# Designing a nanobody against a RusA family endodeoxyribonuclease

Our target was the RusA family crossover junction endodeoxyribonuclease from Pseudoflavonifractor phocaeensis: MVEFTVPGIHGKDRPRMTRGGHVYTPKATEDFEAKVQWHFRRAVHGPIVPLEGPVSVTIKAYHPIPRSAPKYKQQAMLSGDLVPLTKPDADNVLKLVLDALNGLAYLDDKQVTRLRYQKRYALEPAVYVRVEEAVREA

We started from this nanobody, numbered sequentially along its chain: QVQLVESGGGLVQPGGSLRLSCAASRSISDPFRVGWYRQAPGKERESVASHLSYGNPKYADSVKGRFTISRDNAKNTVYLQMNSLKPEDTAVYYCTTFDVERDERSWGQGTQVTVSS

The two are predicted to dock like this:
Amino acid sequence: MVEFTVPGIHGKDRPRMTRGGHVYTPKATEDFEAKVQWHFRRAVHGPIVPLEGPVSVTIKAYHPIPRSAPKYKQQAMLSGDLVPLTKPDADNVLKLVLDALNGLAYLDDKQVTRLRYQKRYALEPAVYVRVEEAVREA
Amino acid sequence: QVQLVESGGGLVQPGGSLRLSCAASRSISDPFRVGWYRQAPGKERESVASHLSYGNPKYADSVKGRFTISRDNAKNTVYLQMNSLKPEDTAVYYCTTFDVERDERSWGQGTQVTVSS
Repeated sequence: MVEFTVPGIHGKDRPRMTRGGHVYTPKATEDFEAKVQWHFRRAVHGPIVPLEGPVSVTIKAYHPIPRSAPKYKQQAMLSGDLVPLTKPDADNVLKLVLDALNGLAYLDDKQVTRLRYQKRYALEPAVYVRVEEAVREA
Repeated sequence: QVQLVESGGGLVQPGGSLRLSCAASRSISDPFRVGWYRQAPGKERESVASHLSYGNPKYADSVKGRFTISRDNAKNTVYLQMNSLKPEDTAVYYCTTFDVERDERSWGQGTQVTVSS
């Protein structure tokens, strides 16, 4: 089992909703992929040995609490009473993380047979990742 | 900040090959991601190839099988081997490094590659 948290949050092929109408560049996607890989490397002690069998992946995406939101909403976001309905979309973040870990955590992301993805709010955006051998459901 | 100097660009016929080199002013080993971007006239800069030392290289679909990124950490040098060049590969090619630890990207000044008969 390997787990780590990456500061920030980005998705692959992010939607074109930008502040001021600018298109997000592939550079930001590649930079975040590099951050995923680096935090994975730091979490692995010794040589990287990709898993070869079925894999279970857990992701918790921590979306930033908007500073412009009323304080009662910010408090509900901190408590978990409100959950993110905001970009980046889960499938885009998932694709970025799975692609980044090919050849590192596992040989190929086709090995992922179980996946859990949750959105949460947090004061600082982050992506929590856990990768482990898949265990048959009891 | 890392200073990056590209070389090896030039004019080449379709089907030809070029090797681009990028000398870095200091160590580019872990935790650096190295890469090549290109920008054709009137187009946005696009990723061509990238590599982090403990992951697989990644390539744009348009260059897979034709281009190979490599690095020599002992010489602080990044390479792009370009084979089977096409006119659509004509662009300014930029070397780039991303220091993951410092969240800091550096760019070279670029080298022109022109593929024309």

Every structure and binding effect here came from computation, and none was measured.

1. Now, when it came to P31I+F98Y, predicted binding stayed about where it was, so we kept the starting design. In the binder's CDR1, Pro31 had rested on target Trp38, whereas Ile31 found no steady partner. In CDR3, Tyr98 lay against target Asp31 and Ala34, as Phe98 had. The pose shifted, bringing binder Phe32 onto target Ala34, Gln37 and Trp38, but binder Arg33 lost its salt bridge to target Glu30 and binder Tyr37 left target Lys27. Gains and losses may have cancelled.

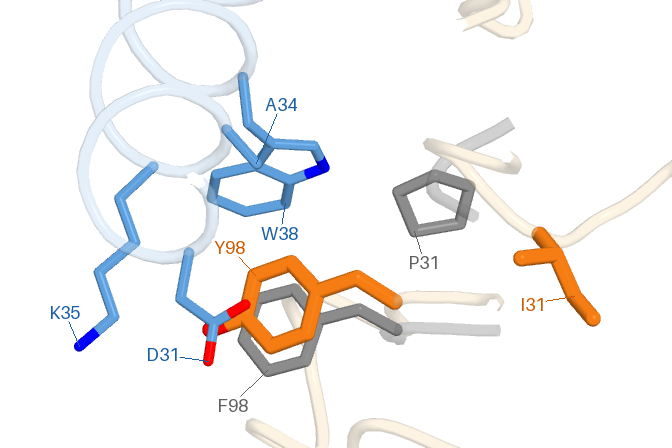
P31I+F98Y is shown beside target Asp31, Ala34, Lys35 and Trp38, with old side chains gray, new ones orange and target residues blue. In every panel, a dashed line is a polar contact in that particular model; the description keeps to bonds found in a majority of the models.

2. The D30F+L52V substitutions reduced predicted affinity. Binder Asp30, in CDR1, had only grazed target Trp38, while Leu52, in CDR2, had sat against target Ala34 and Gln37. The variant could not be placed reliably. The shorter valine may have fallen short of that helix, but we could not separate the two mutations.

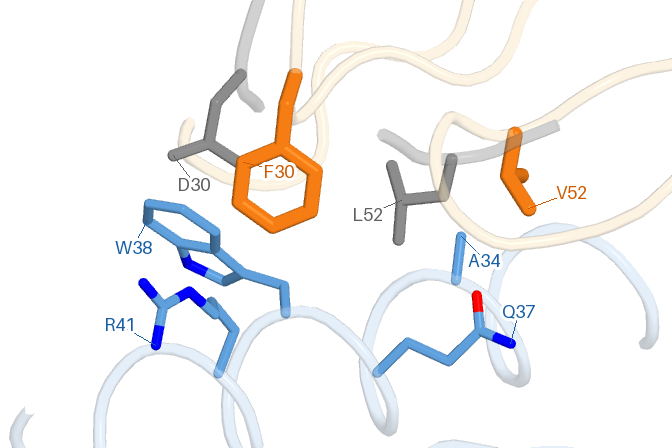
D30F+L52V is shown with target Ala34, Gln37, Trp38 and Arg41.

3. The modelled interface after R33K was plausibly as stable as before, and arginine stayed. Like Arg33 in the binder's CDR1, lysine made a salt bridge to target Glu30, hydrogen-bonded to its backbone and touched target Ala34. Either long, positive side chain apparently suited this acidic spot.

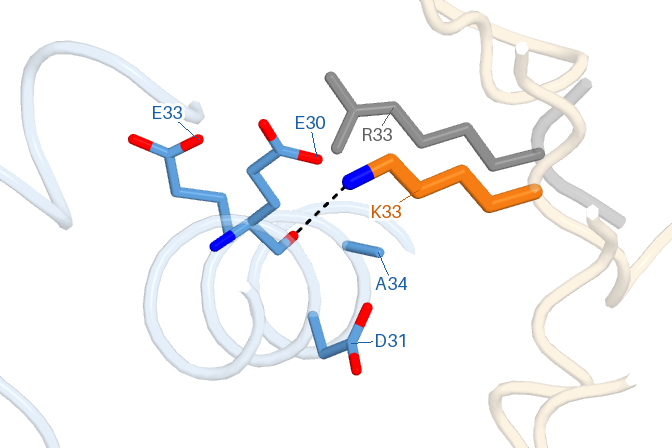
R33K is shown with target Glu30, Asp31, Glu33 and Ala34.

4. Engineered into the running best, the F98L mutation roughly preserved predicted binding and was not adopted. Binder Phe98 had covered target Asp31 and Ala34. Perhaps another hydrophobic side chain could stand in for the ring, though the pose was too uncertain to show it.

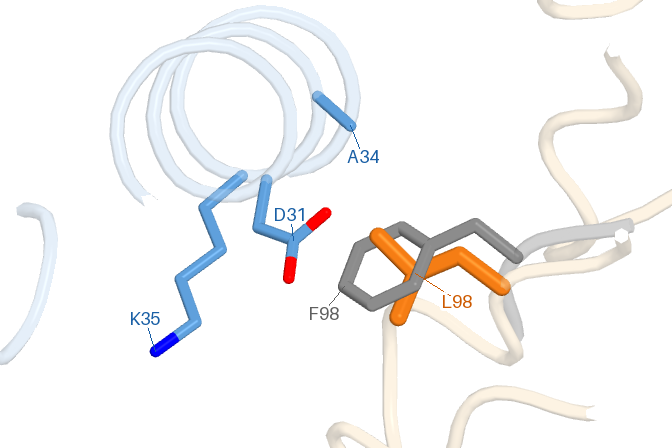
F98L is shown with target Asp31, Ala34 and Lys35.

5. When it came to Y54G+K58S, predicted binding got worse. In the binder's CDR2, Tyr54 had spread across target Gln37, Trp38, Arg41 and Ile48, and Lys58 had formed a salt bridge with target Glu33. No dependable pose emerged. Glycine removed the ring and serine the charge, and either loss could have mattered.

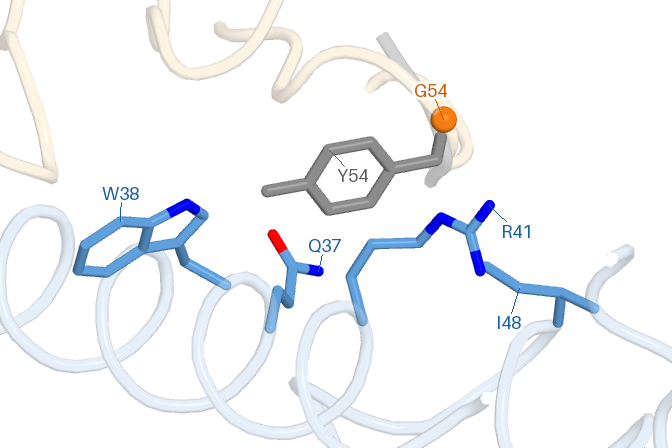
Y54G is shown with target Gln37, Trp38, Arg41 and Ile48, with the variant laid onto the earlier design's pose.

6. The G55L+F98W substitutions lowered computed affinity. Binder Gly55, in CDR2, had just brushed target Leu104, and binder Phe98 had leaned on target Asp31 and Ala34. Both mutations added bulk, so crowding was a possible cause, but we had no trustworthy structure to check.

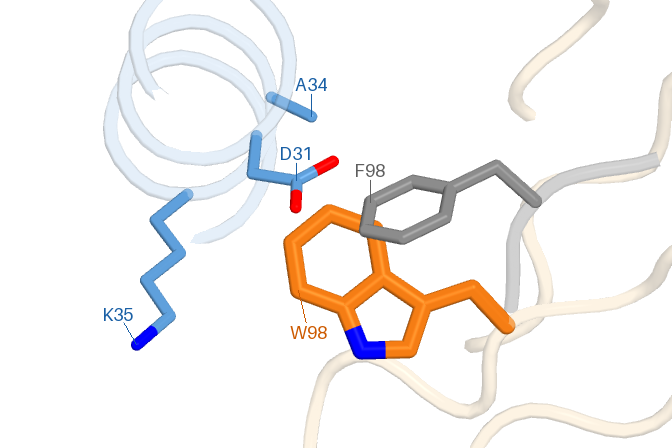
F98W is shown with target Asp31, Ala34 and Lys35.

7. After Y54E, the predicted interface was plausibly about as stable, leaving the running best unchanged. Glutamate replaced the binder ring that had met target Gln37, Trp38, Arg41 and Ile48. You might imagine attraction to that arginine making up for lost packing, but with the pose unresolved, this remained a guess.

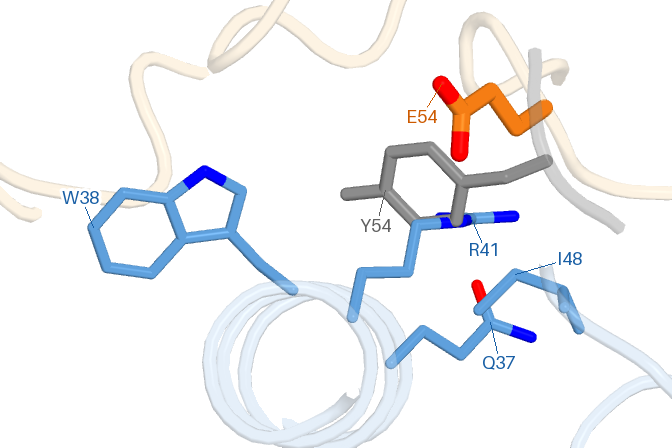
Y54E is shown with target Gln37, Trp38, Arg41 and Ile48.

8. Built into the running best, K58N+R105Y loosened predicted binding. Binder Lys58 had paired with target Glu33, while Arg105, in CDR3, had paired with target Asp31 and rested against target Lys27. The new contacts were uncertain. Giving up these salt bridges together may have cost too much, although neither mutation was tested alone.

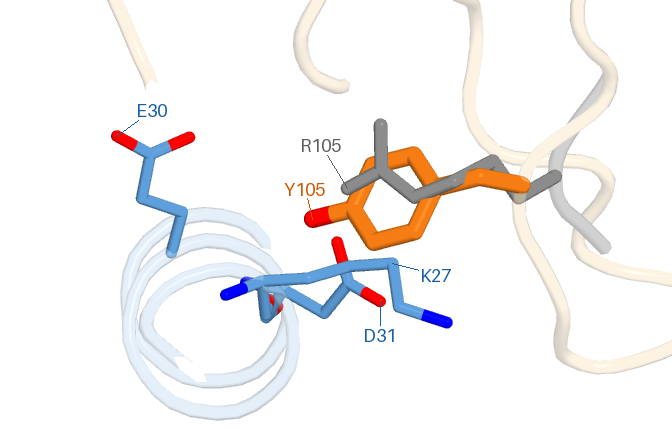
R105Y is shown with target Lys27, Glu30 and Asp31, with the variant superimposed on the earlier design's pose.

9. Now, with G55D, predicted binding got worse. Binder Gly55 had made only glancing contact with target Leu104, and the variant had no clear placement. Both variants that replaced this glycine fared worse, suggesting that the loop needed its small size or backbone freedom.

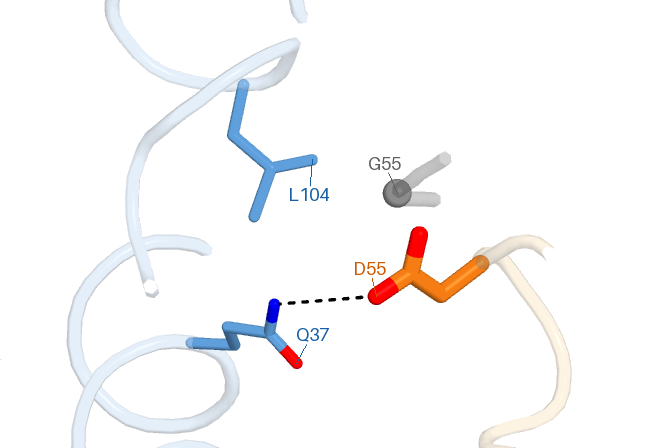
G55D is shown with target Gln37 and Leu104.

10. The L52F substitution greatly enhanced predicted affinity, and this variant became the running best. Binder Leu52 had touched target Ala34 and Gln37, yet Phe52 touched only Ala34. Binder Tyr37 and Ser47 lost their hydrogen bonds to target Glu30, binder Arg33 came off target Ala34, and binder Arg105 approached the similarly charged target Lys27. So the contacts did not explain the gain. A broad ring may simply have covered the helix better around the small alanine.

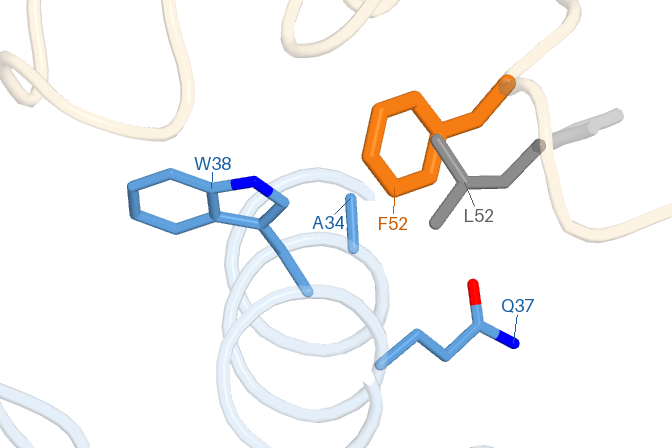
L52F is shown with target Ala34, Gln37 and Trp38.

11. The modelled interface after R33Y+V100P was plausibly as stable as before, and neither mutation was kept. Binder Arg33 had formed salt bridges with target Glu30 and Asp31; Tyr33 instead lay on target Ala34 and Gln37, hydrogen-bonding to the latter. In CDR3, Pro100 retained valine's contacts with target Lys35 and Trp38 but not Ala34. Binder Tyr37 and Ser47 regained their hydrogen bonds to target Glu30, and binder Arg105 left target Lys27, perhaps offsetting the lost charge pairing.

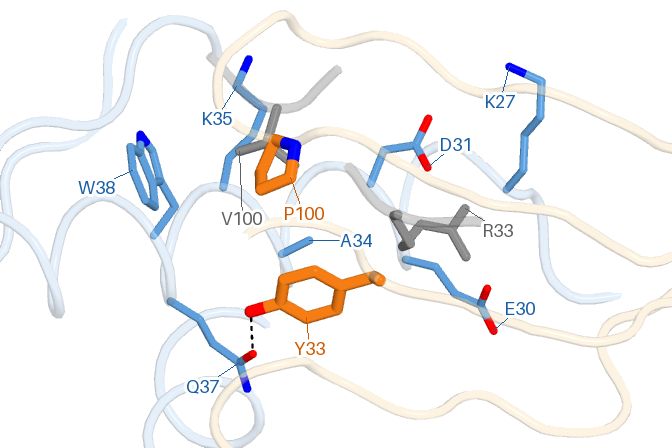
R33Y+V100P is shown with target Lys27, Glu30, Asp31, Ala34, Lys35, Gln37 and Trp38.

12. Engineered into the running best, Y54L+R105S tightened predicted binding, and we carried both forward. Binder Leu54 kept tyrosine's contacts with target Gln37, Trp38, Arg41 and Leu104. Binder Ser105 gave up arginine's salt bridge to target Asp31, but hydrogen-bonded to target Lys27, where positive charges had faced each other. Elsewhere, binder Tyr37 recovered its hydrogen bond to target Glu30, and binder Arg33 returned to target Ala34, though it also neared Lys27. Relief of repulsion at position 105 may have helped, but so may the leucine.

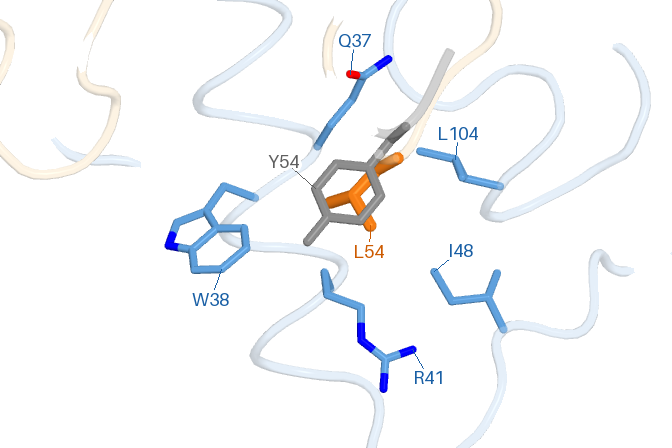
Y54L is shown with target Gln37, Trp38, Arg41, Ile48 and Leu104.

13. When it came to P31I+S105E, predicted binding got better, and both joined the running best. Binder Ile31 rested on target Trp38, as proline had. Binder Glu105 turned serine's hydrogen bond with target Lys27 into a salt bridge, despite sitting near the negative target Asp31. Binder Glu46 and Ser62 lost contact with target Tyr24 and His22, respectively. The new charge pair was a plausible contributor, but its effect was not isolated.

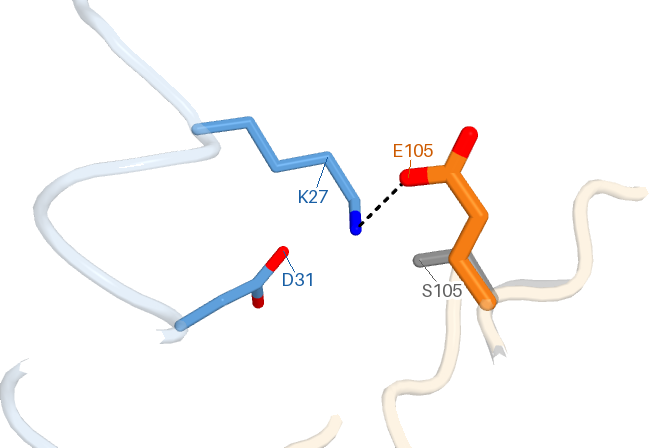
S105E is shown with target Lys27 and Asp31.

14. The D30E substitution was about neutral for predicted affinity, so aspartate stayed. Binder Asp30 had skimmed target Trp38, and the longer glutamate settled against it. A charged side chain apparently gained little from reaching that ring.

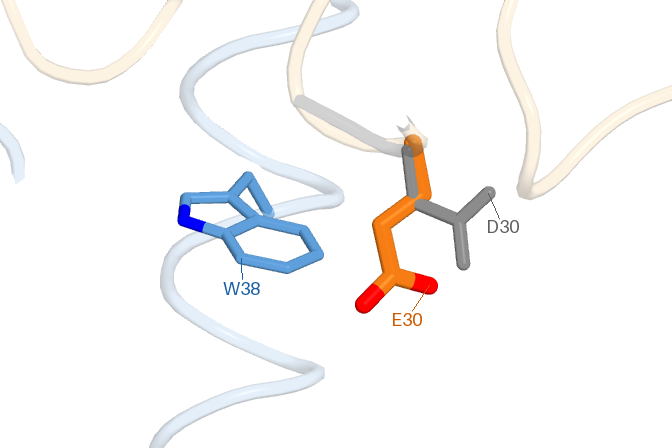
D30E is shown with target Trp38.

15. The computed interface after F52V+F98K was plausibly far less stable, and we left both behind. Binder Phe52 had by now covered target Ala34, Gln37 and Trp38, and binder Phe98 had lain against target Asp31 and Lys35. Lacking a reliable pose, we could only infer that valine sacrificed packing, that lysine was unwelcome beside target Lys35, or both.

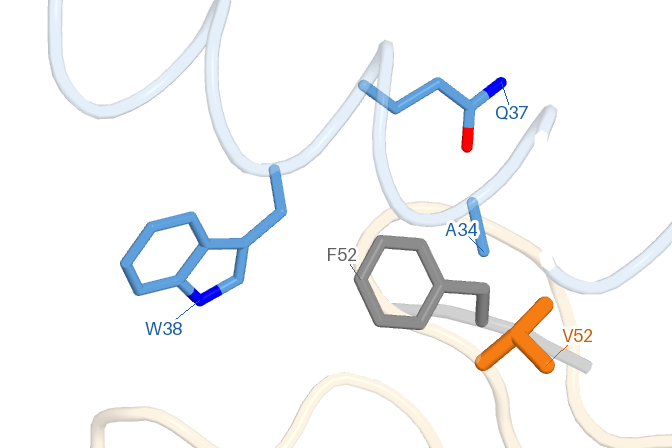
F52V is shown with target Ala34, Gln37 and Trp38.

So the best design overall was variant 13, carrying P31I+L52F+Y54L+R105E relative to the start. It was predicted to bind far better, with a confidently modelled interface. Its sequence was: QVQLVESGGGLVQPGGSLRLSCAASRSISDIFRVGWYRQAPGKERESVASHFSLGNPKYADSVKGRFTISRDNAKNTVYLQMNSLKPEDTAVYYCTTFDVERDEESWGQGTQVTVSS

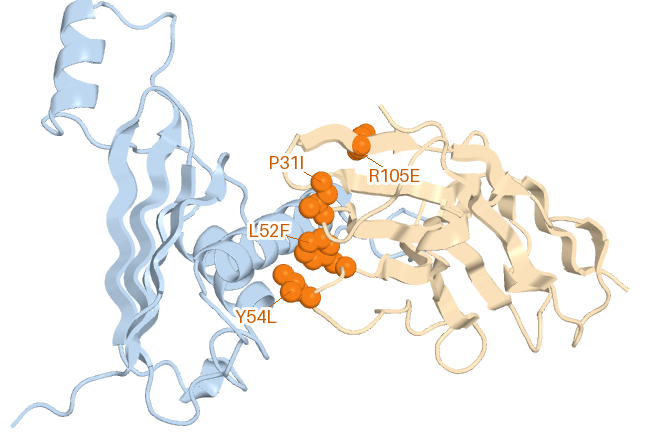
The final complex is shown with the target pale blue, the binder pale orange and side chains that differ from the start as orange spheres.

What, then, did this target want? The predictions favored hydrophobic cover over its helix around Ala34, Gln37 and Trp38. Binder Phe52 had the clearest support, with Ile31, Leu54 and Val100 extending the patch and Phe98 alongside. Leucine was tolerated at binder position 98, and position 54 needed no ring.

Around that patch, the favored design matched charges: binder Arg33 with target Glu30 and Asp31, binder Lys58 with target Glu33, and binder Glu101, Asp103 and Glu105 with target Arg42, Lys35 and Lys27, respectively. From the binder's framework, Tyr37 and Ser47 hydrogen-bonded to target Glu30, and Trp107 lay against target Lys27.

The predictions argued against replacing binder Gly55. More tentatively, because these mutations came in pairs, they disfavored valine at binder position 52, lysine or tryptophan at 98, and removing the positive charge at 58.